# Mutating a minibinder against a RES domain-containing protein

The target, a RES domain-containing protein from Pseudomonadota: MWRIATDAREYEADDLSGKGAEQTGGRWNRPGRPLVYAASTASLACLETVVHLNAGELPLNRFLVRIEVPAAVWQSRRLFAPADLPVGWSAIPEGKVSLDIGDAWLRTASSALLVVPSVIVPEECNVLINPLHADAAQIRAVKERPWTYDLRLA

The starting binder, 69 residues long: QRPLSSLMSEPLPARDVAIILRLEREHPDDPERFLVAMYKNRGFSERMRRFLRQFDFPRIARNAGISLN

Predicted complex (target, then binder):
């Protein structure tokens, strides 16, 4: 599975601590809950990054990160198809429905992975990693390559 | 860090989603060709086309060695 991330002063693009989403929150986590957001395909990860850019912004200092998951950890994933989710999971901006699902999953620590539909392309998935789950230590991230715009600026 | 862009102030039209899915299948494991194909596609809604034109996709194509023709 795939993620677009930056090298920051305190951590590299392949960091799996979930500190970024802990600070800001997202669709599936309130601020204060560490969480890693990934996509099922590299193309979806890239599209989601572009959709979140401000007009005229360039995605500088970004990497395509490949996330490697052992088969046993993947087999234990919690999966929600669109039909399994209550109305309101895809609200824009995000609402209580998806936040409560994510919060319950993080609190119970029932799996290292949660698989949910993408709001942009609901036929495809985002994969969420609970960095505090015991099995998360088996998950590995690799900076596959710099992503796209101008590699020489890195 | 930020919520979804103004493009996503409402769900995408079904035709835009169908185009995205088709282009991804046509360019498996090739996100640069996928994004360039999105930029070139003339079937997208006006909302999607205006959004895509805000970014320098021609620069993506040049850096990846992808023809825009």
């Amino acid at each position: 599975m795939w993620r677009i991330a930056t090298d920051a002063r305190e951590y590299e693009a392949d960091d799996l601590s979930g500190k970024g989403a802990e600070q800001t929150g997202g669709r599936w986590n309130r601020p204060g809950r560490p969480l890693v957001y990934a996509a099922s395909t590299a193309s979806l990860a890239c599209l989601e990054t572009v959709v979140h850019l401000n007009a005229g912004e360039l995605p500088l200092n970004r990497f395509l990160v490949r996330i490697e998951v052992p088969a046993a950890v993947w087999q234990s994933r919690r999966l929600f198809a669109p039909a399994d989710l209550p109305v309101g999971w895809s609200a824009i901006p995000e609402g209580k429905v998806s936040l409560d699902i994510g919060d319950a999953w993080l609190r119970t620590a029932s799996s290292a992975l949660l698989v949910v539909p993408s709001v942009i392309v609901p036929e495809e998935c985002n994969v969420l990693i609970n960095p505090l789950h015991a099995d998360a230590a088996q998950i590995r991230a690799v900076k596959e390559r710099p992503w796209t715009y101008d590699l020489r600026l890195a | 860090q930020r919520p979804l862009s103004s493009l996503m102030s409402e769900p995408l039209p079904a035709r835009d989603v169908a185009i995205i899915l088709r282009l991804e299948r046509e360019h498996p494991d090739d996100p640069e060709r996928f994004l360039v194909a999105m930029y070139k596609n003339r079937g997208f809604s006006e909302r999607m086309r205006r959004f895509l034109r805000q970014f320098d996709f021609p620069r993506i194509a040049r850096n990846a060695g992808i023809s825009l023709n």

The target's site includes a helix bearing Ala42, Ser43, Leu44, Cys46, Leu47, Val50 and Val51. Loops add hydrophobic surface at Leu53, Ile92, Val121, Trp147 and Tyr149, while Glu123, Glu124, Arg145, Asp150 and Arg152 supply charge. All structures and binding changes here come from a computational model, and none is measured.

Each variant makes one binder mutation in the incumbent, the best design so far.

## Glu32 to Pro

Q: Does the Glu32 to Pro variant gain or lose affinity?

A: It loses predicted affinity. Glu32, in the binder's second helix, forms a salt bridge with the target's Arg145. Proline rests against the target's Tyr149 instead, and binder contacts with target Thr41 and Leu47 disappear. Losing the charge pair probably costs more than the new packing returns.

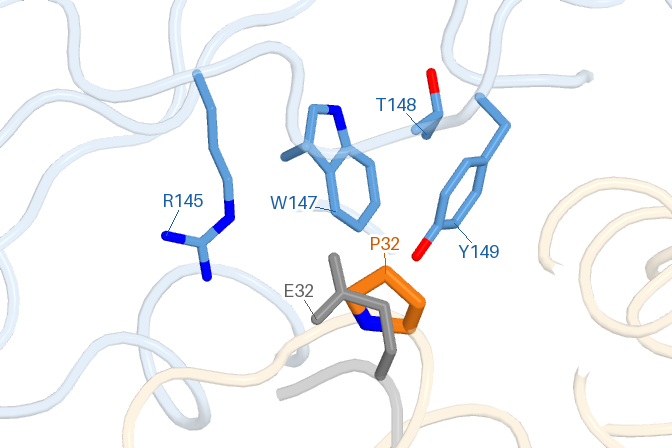
Glu32 to Pro, with the old side chain gray, the new one orange, and target Arg145, Trp147 and Tyr149 blue. These views use one predicted model apiece and draw its polar contacts as dashes; only those that persist from model to model count as bonds in the text.

## Phe34 to Trp

Q: What happens to binding with Phe34 to Trp?

A: Predicted binding decreases sharply. Phe34, in the second helix, lies against the target's Ser43 and Leu47. With tryptophan, the binder cannot be placed reliably, so there are no new contacts to interpret. The double ring may be too large for this space.

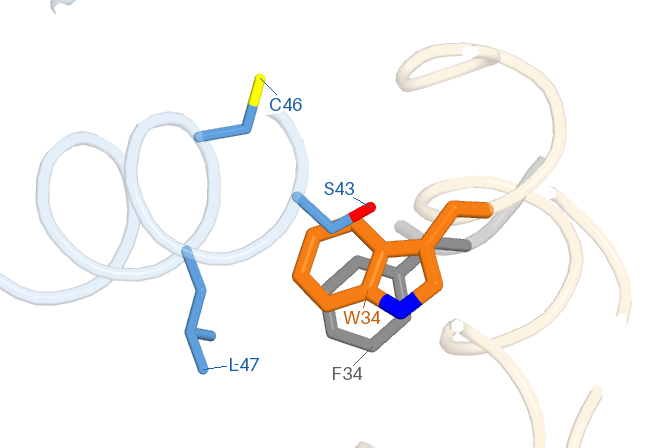
Phe34 to Trp, with target Ser43, Cys46 and Leu47.

## Ile20 to Leu

Q: In brief, what is the binding consequence of Ile20 to Leu?

A: A large predicted improvement, making this the incumbent. Both isomers reach from the first helix to the target's Leu47 and Val121. Elsewhere, binder Leu7, Val17 and Glu24 gain contacts with target Val51, Val121 and Leu44, respectively, while binder Leu4 leaves target His52 and binder Met38 leaves target Leu47. The different branching may let the surrounding interface settle better.

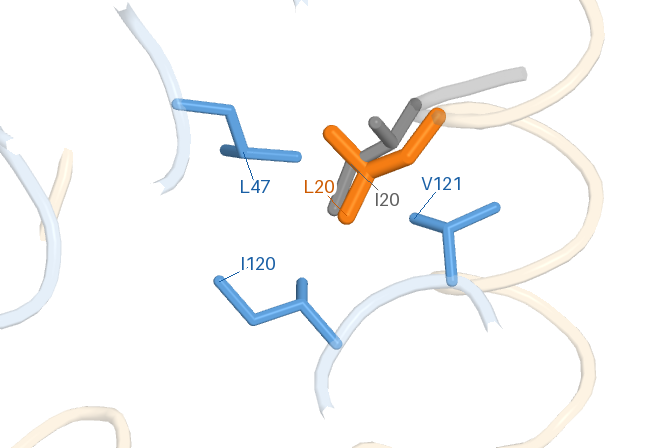
Ile20 to Leu, with target Leu47, Ile120 and Val121.

## Gln54 to Met

Q: Is complex formation favored or disfavored by Gln54 to Met?

A: Strongly disfavored, the model predicts. Either residue at this third-helix position makes a main-chain hydrogen bond with the target's Arg152. However, binder Arg53 loses its own bond to that arginine, and binder Val17 parts from target Val121. The unchanged contact at position 54 does not explain so large a drop.

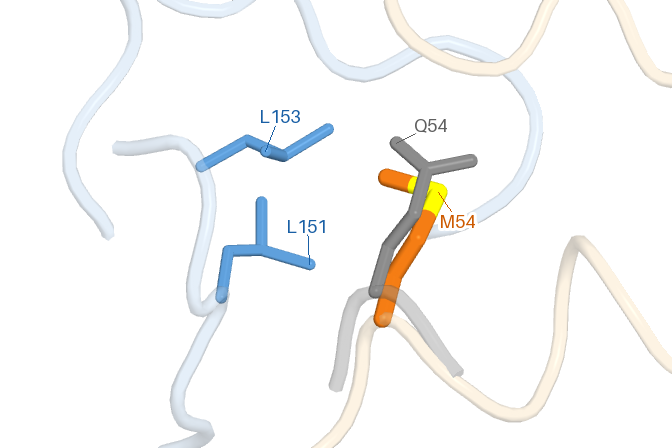
Gln54 to Met, with target Leu151 and Leu153.

## Phe34 to Tyr

Q: Does Phe34 to Tyr gain or lose affinity relative to the incumbent?

A: It loses a great deal of predicted affinity. Where phenylalanine fits against the target's Ser43 and Leu47, tyrosine yields no trustworthy arrangement of the complex. Together with the tryptophan result, this suggests little tolerance for extra bulk or polarity, even a single hydroxyl.

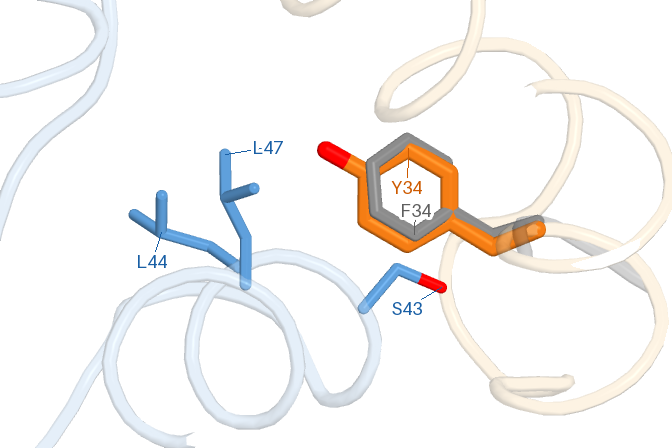
Phe34 to Tyr, laid onto the earlier design's pose, with target Ser43, Leu44 and Leu47.

## Pro31 to Gln

Q: How does binding respond to Pro31 to Gln?

A: Modelled binding decreases steeply. Pro31, in the second helix, nestles against the target's Ala42, Cys46 and Trp147. With glutamine, the binder's placement becomes uncertain. A compact, rigid ring probably suits this nonpolar patch better than a flexible polar chain.

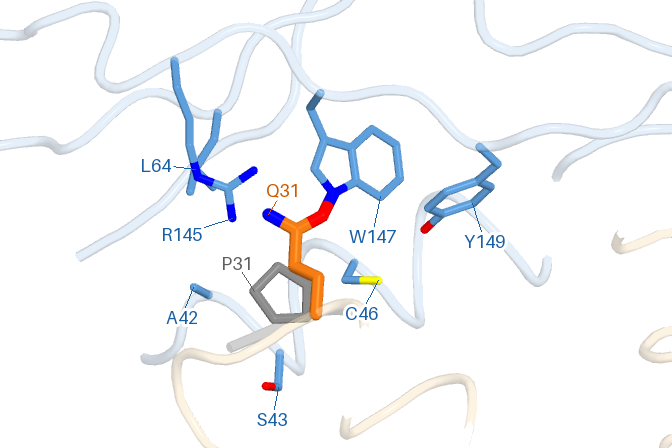
Pro31 to Gln, with target residues including Ala42, Cys46 and Trp147.

## Glu24 to Leu

Q: What does Glu24 to Leu mean for binding?

A: Predicted improvement, and a new incumbent that also keeps Leu20. Glu24, in the first helix, hydrogen-bonds to the target's Thr41 but sits near the target's like-charged Glu124. Leucine gives up that bond, keeps contact with target Ser43 and Leu44, and reaches Val121. Binder Asp29 and Asp30 also gain hydrogen bonds to target Ala42 and Ser43. Relief of repulsion and better hydrophobic packing may both contribute.

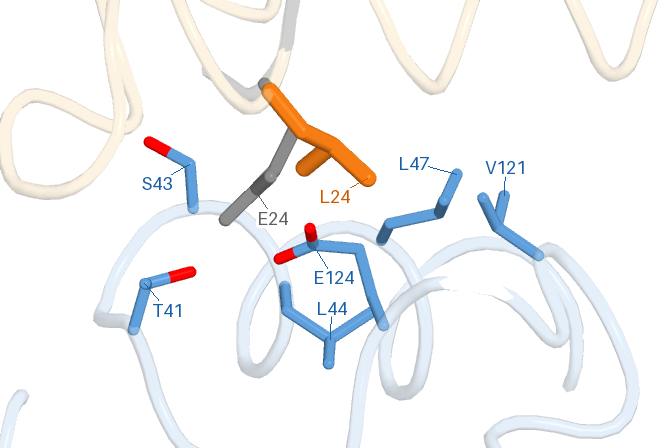
Glu24 to Leu, with target Thr41, Ser43, Leu44, Val121 and Glu124.

## Phe51 to Asp

Q: Does Phe51 to Asp favor or disfavor the complex?

A: It is predicted to disfavor it. Phe51, in the third helix, covers the target's Val50 and Val51. Aspartate makes no lasting contact, and binder Arg53 and Phe55 lose their backbone hydrogen bonds to target Arg152. A short, charged side chain is likely a poor partner for these valines.

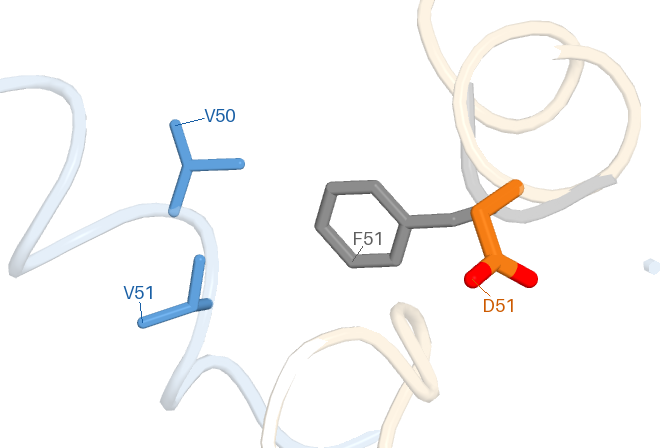
Phe51 to Asp, with target Val50 and Val51.

## Arg2 to Pro

Q: Is affinity gained or lost with Arg2 to Pro?

A: Neither: predicted affinity is about the same, and the incumbent stays. Arg2, in the binder's opening loop, makes a main-chain hydrogen bond with the target's Ala55. Proline has no consistent contact, and binder Asp29 loses its bond to target Trp2. These bonds appear to contribute little.

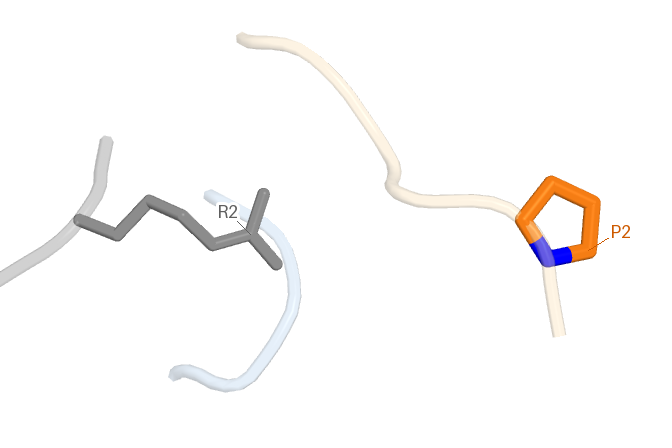
Arg2 to Pro, with the old binder laid onto the new pose and no target residue close enough to draw.

## Leu4 to Ile

Q: What happens to binding if Leu4 to Ile is introduced?

A: Computed binding stays roughly put, and leucine remains. Leu4, in the opening loop, touches the target's Leu53, Asn54 and Ala55, whereas isoleucine finds no stable partner. This again suggests that the binder's tip carries little of the interface.

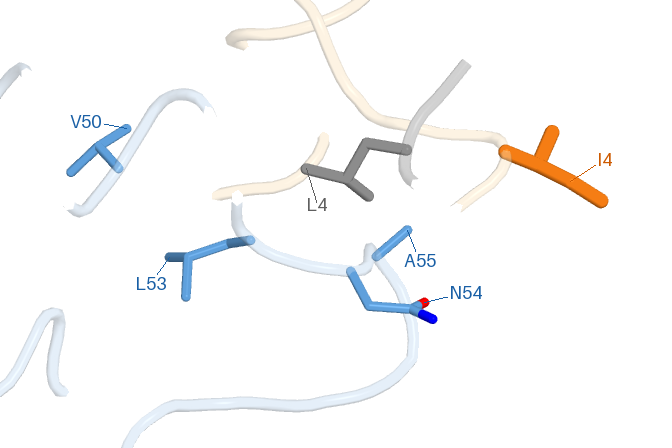
Leu4 to Ile, with target Val50, Leu53, Asn54 and Ala55.

## Phe55 to Arg

Q: Briefly, what effect does Phe55 to Arg have on binding?

A: Essentially none is predicted, so phenylalanine stays. From a loop, Phe55 contacts the target's Val50, Leu53, Tyr149 and Leu151. With arginine the binder shifts, and the new residue hydrogen-bonds to the backbone of target Leu53 and lies along Asn54 and Ala55. Backbone bonds to target Arg152 vanish, but new contacts, including binder Leu35 against target Tyr149, may compensate.

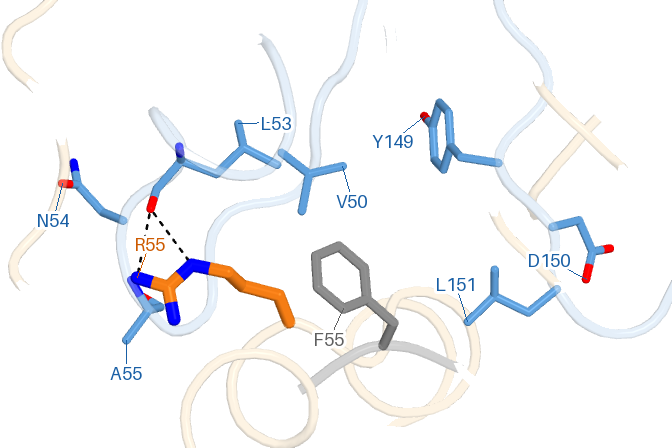
Phe55 to Arg, with target Val50, Leu53, Asn54, Ala55, Tyr149 and Leu151.

## Leu20 to Ile

Q: Is complex formation favored or disfavored by Leu20 to Ile?

A: Favored in the prediction, so this reversal becomes the incumbent. Isoleucine keeps contact with the target's Val121 but leaves Leu47, which binder Met38 now touches. Binder Leu4 gains a main-chain bond with target Leu53. Leucine wins alongside Glu24 and isoleucine alongside Leu24, so the better shape seems to depend on this neighbor, one helical turn away.

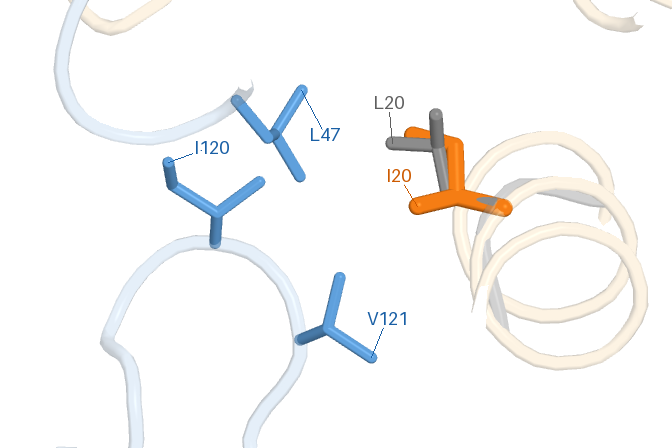
Leu20 to Ile, with target Leu47, Ile120 and Val121.

## Ser5 to Asp

Q: Does the Ser5 to Asp variant gain or lose affinity?

A: It loses predicted affinity. Ser5, in the opening loop, only grazes the target's Val51 and Leu53, and aspartate only grazes Ile92. Binder Leu4 moves from target Leu53 to Val51 and His52, and binder Arg2 loses its bond to target Ala55. A charge near hydrophobic surface may be costly, though such faint contacts leave the cause unclear.

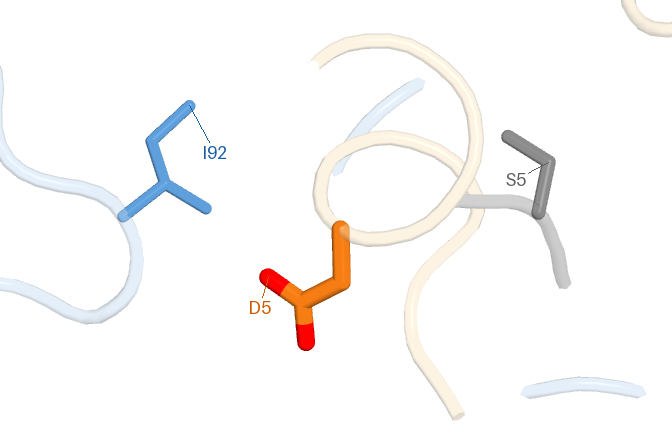
Ser5 to Asp, with target Ile92 and the old binder laid onto the new pose.

## Glu32 to Trp

Q: What does Glu32 to Trp do to binding?

A: Predicted binding decreases. Tryptophan trades the salt bridge with target Arg145 for contact with Trp147 and Tyr149. Binder Leu35 reaches target Val50, while the opening loop loses bonds to target Leu53 and Ala55. As with proline, packing against aromatic residues apparently cannot replace the charge pair.

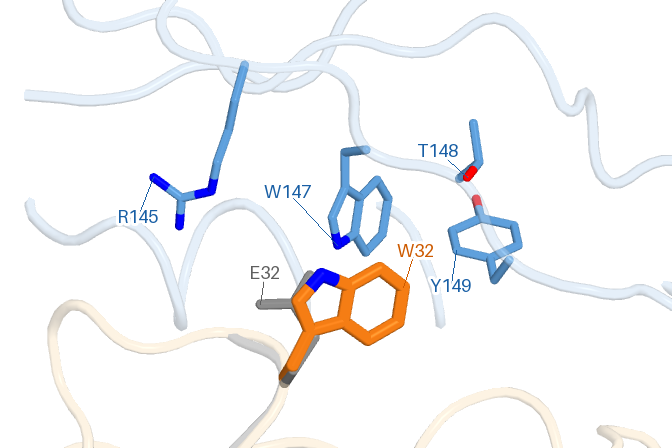
Glu32 to Trp, with target Arg145, Trp147 and Tyr149.

## Glu10 to Phe

Q: In short, what is the binding consequence of Glu10 to Phe?

A: A predicted decline. Either residue at this loop position merely brushes the target's Ile92. Binder Arg2 and Leu4 lose their main-chain bonds to the target, and binder Phe55 leaves target Leu53. The effect may be indirect, since the local contact does not account for it.

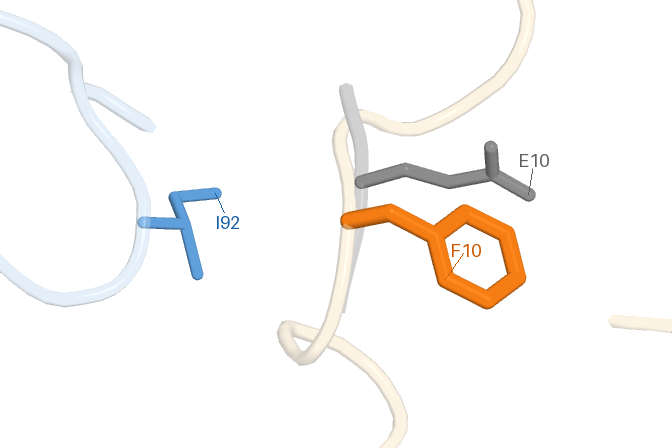
Glu10 to Phe, with target Ile92.

## Arg25 to Lys

Q: Does Arg25 to Lys favor or disfavor the complex?

A: Neither: predicted formation is about the same, and arginine stays. Arg25, in the first helix, forms a salt bridge with the target's Glu124. Lysine scarcely reaches that glutamate, which binder Leu24 now contacts. Either the bridge matters little or a nearby positive charge suffices.

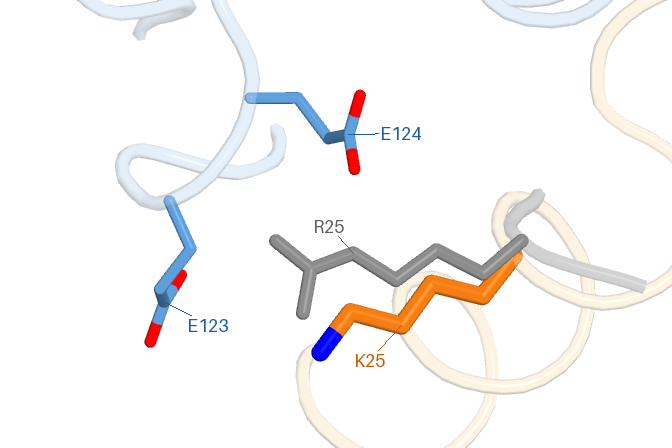
Arg25 to Lys, with target Glu123 and Glu124.

## The final design

The best design overall: QRPLSSLMSEPLPARDVAIILRLLREHPDDPERFLVAMYKNRGFSERMRRFLRQFDFPRIARNAGISLN

With position 20 back to isoleucine, it differs from the start only by Glu24 to Leu. It is predicted to bind far better, and its interface is modelled with confidence.

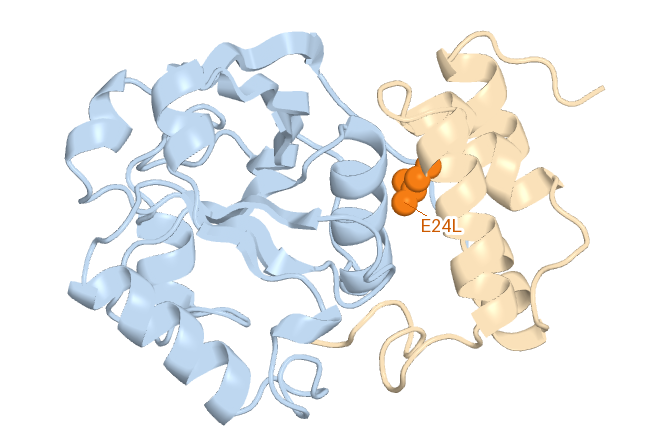
The final complex, with the target pale blue, the binder pale orange and the Glu24 to Leu side chain as orange spheres.

## What this target wants

The predictions favor hydrophobic side chains over the target's Ala42 to Val51 helix and around its Val121. On the binder, that means leucine rather than an acid at position 24, near target Glu124, and a branched aliphatic residue at position 20, preferably isoleucine once Leu24 is present.

They also favor keeping the binder's compact Pro31, its Phe34 against target Ser43 and Leu47, its Phe51 over target Val50 and Val51, and its acidic Glu32 opposite target Arg145. Glutamine is strongly preferred to methionine at position 54, for unclear reasons. Binder positions 2, 4, 25 and 55 tolerate the mutations tried, without gain.

The predictions argue against larger or more polar rings at 34, glutamine at 31, aspartate at 5 or 51, phenylalanine at 10, and trading the salt bridge at 32 for packing.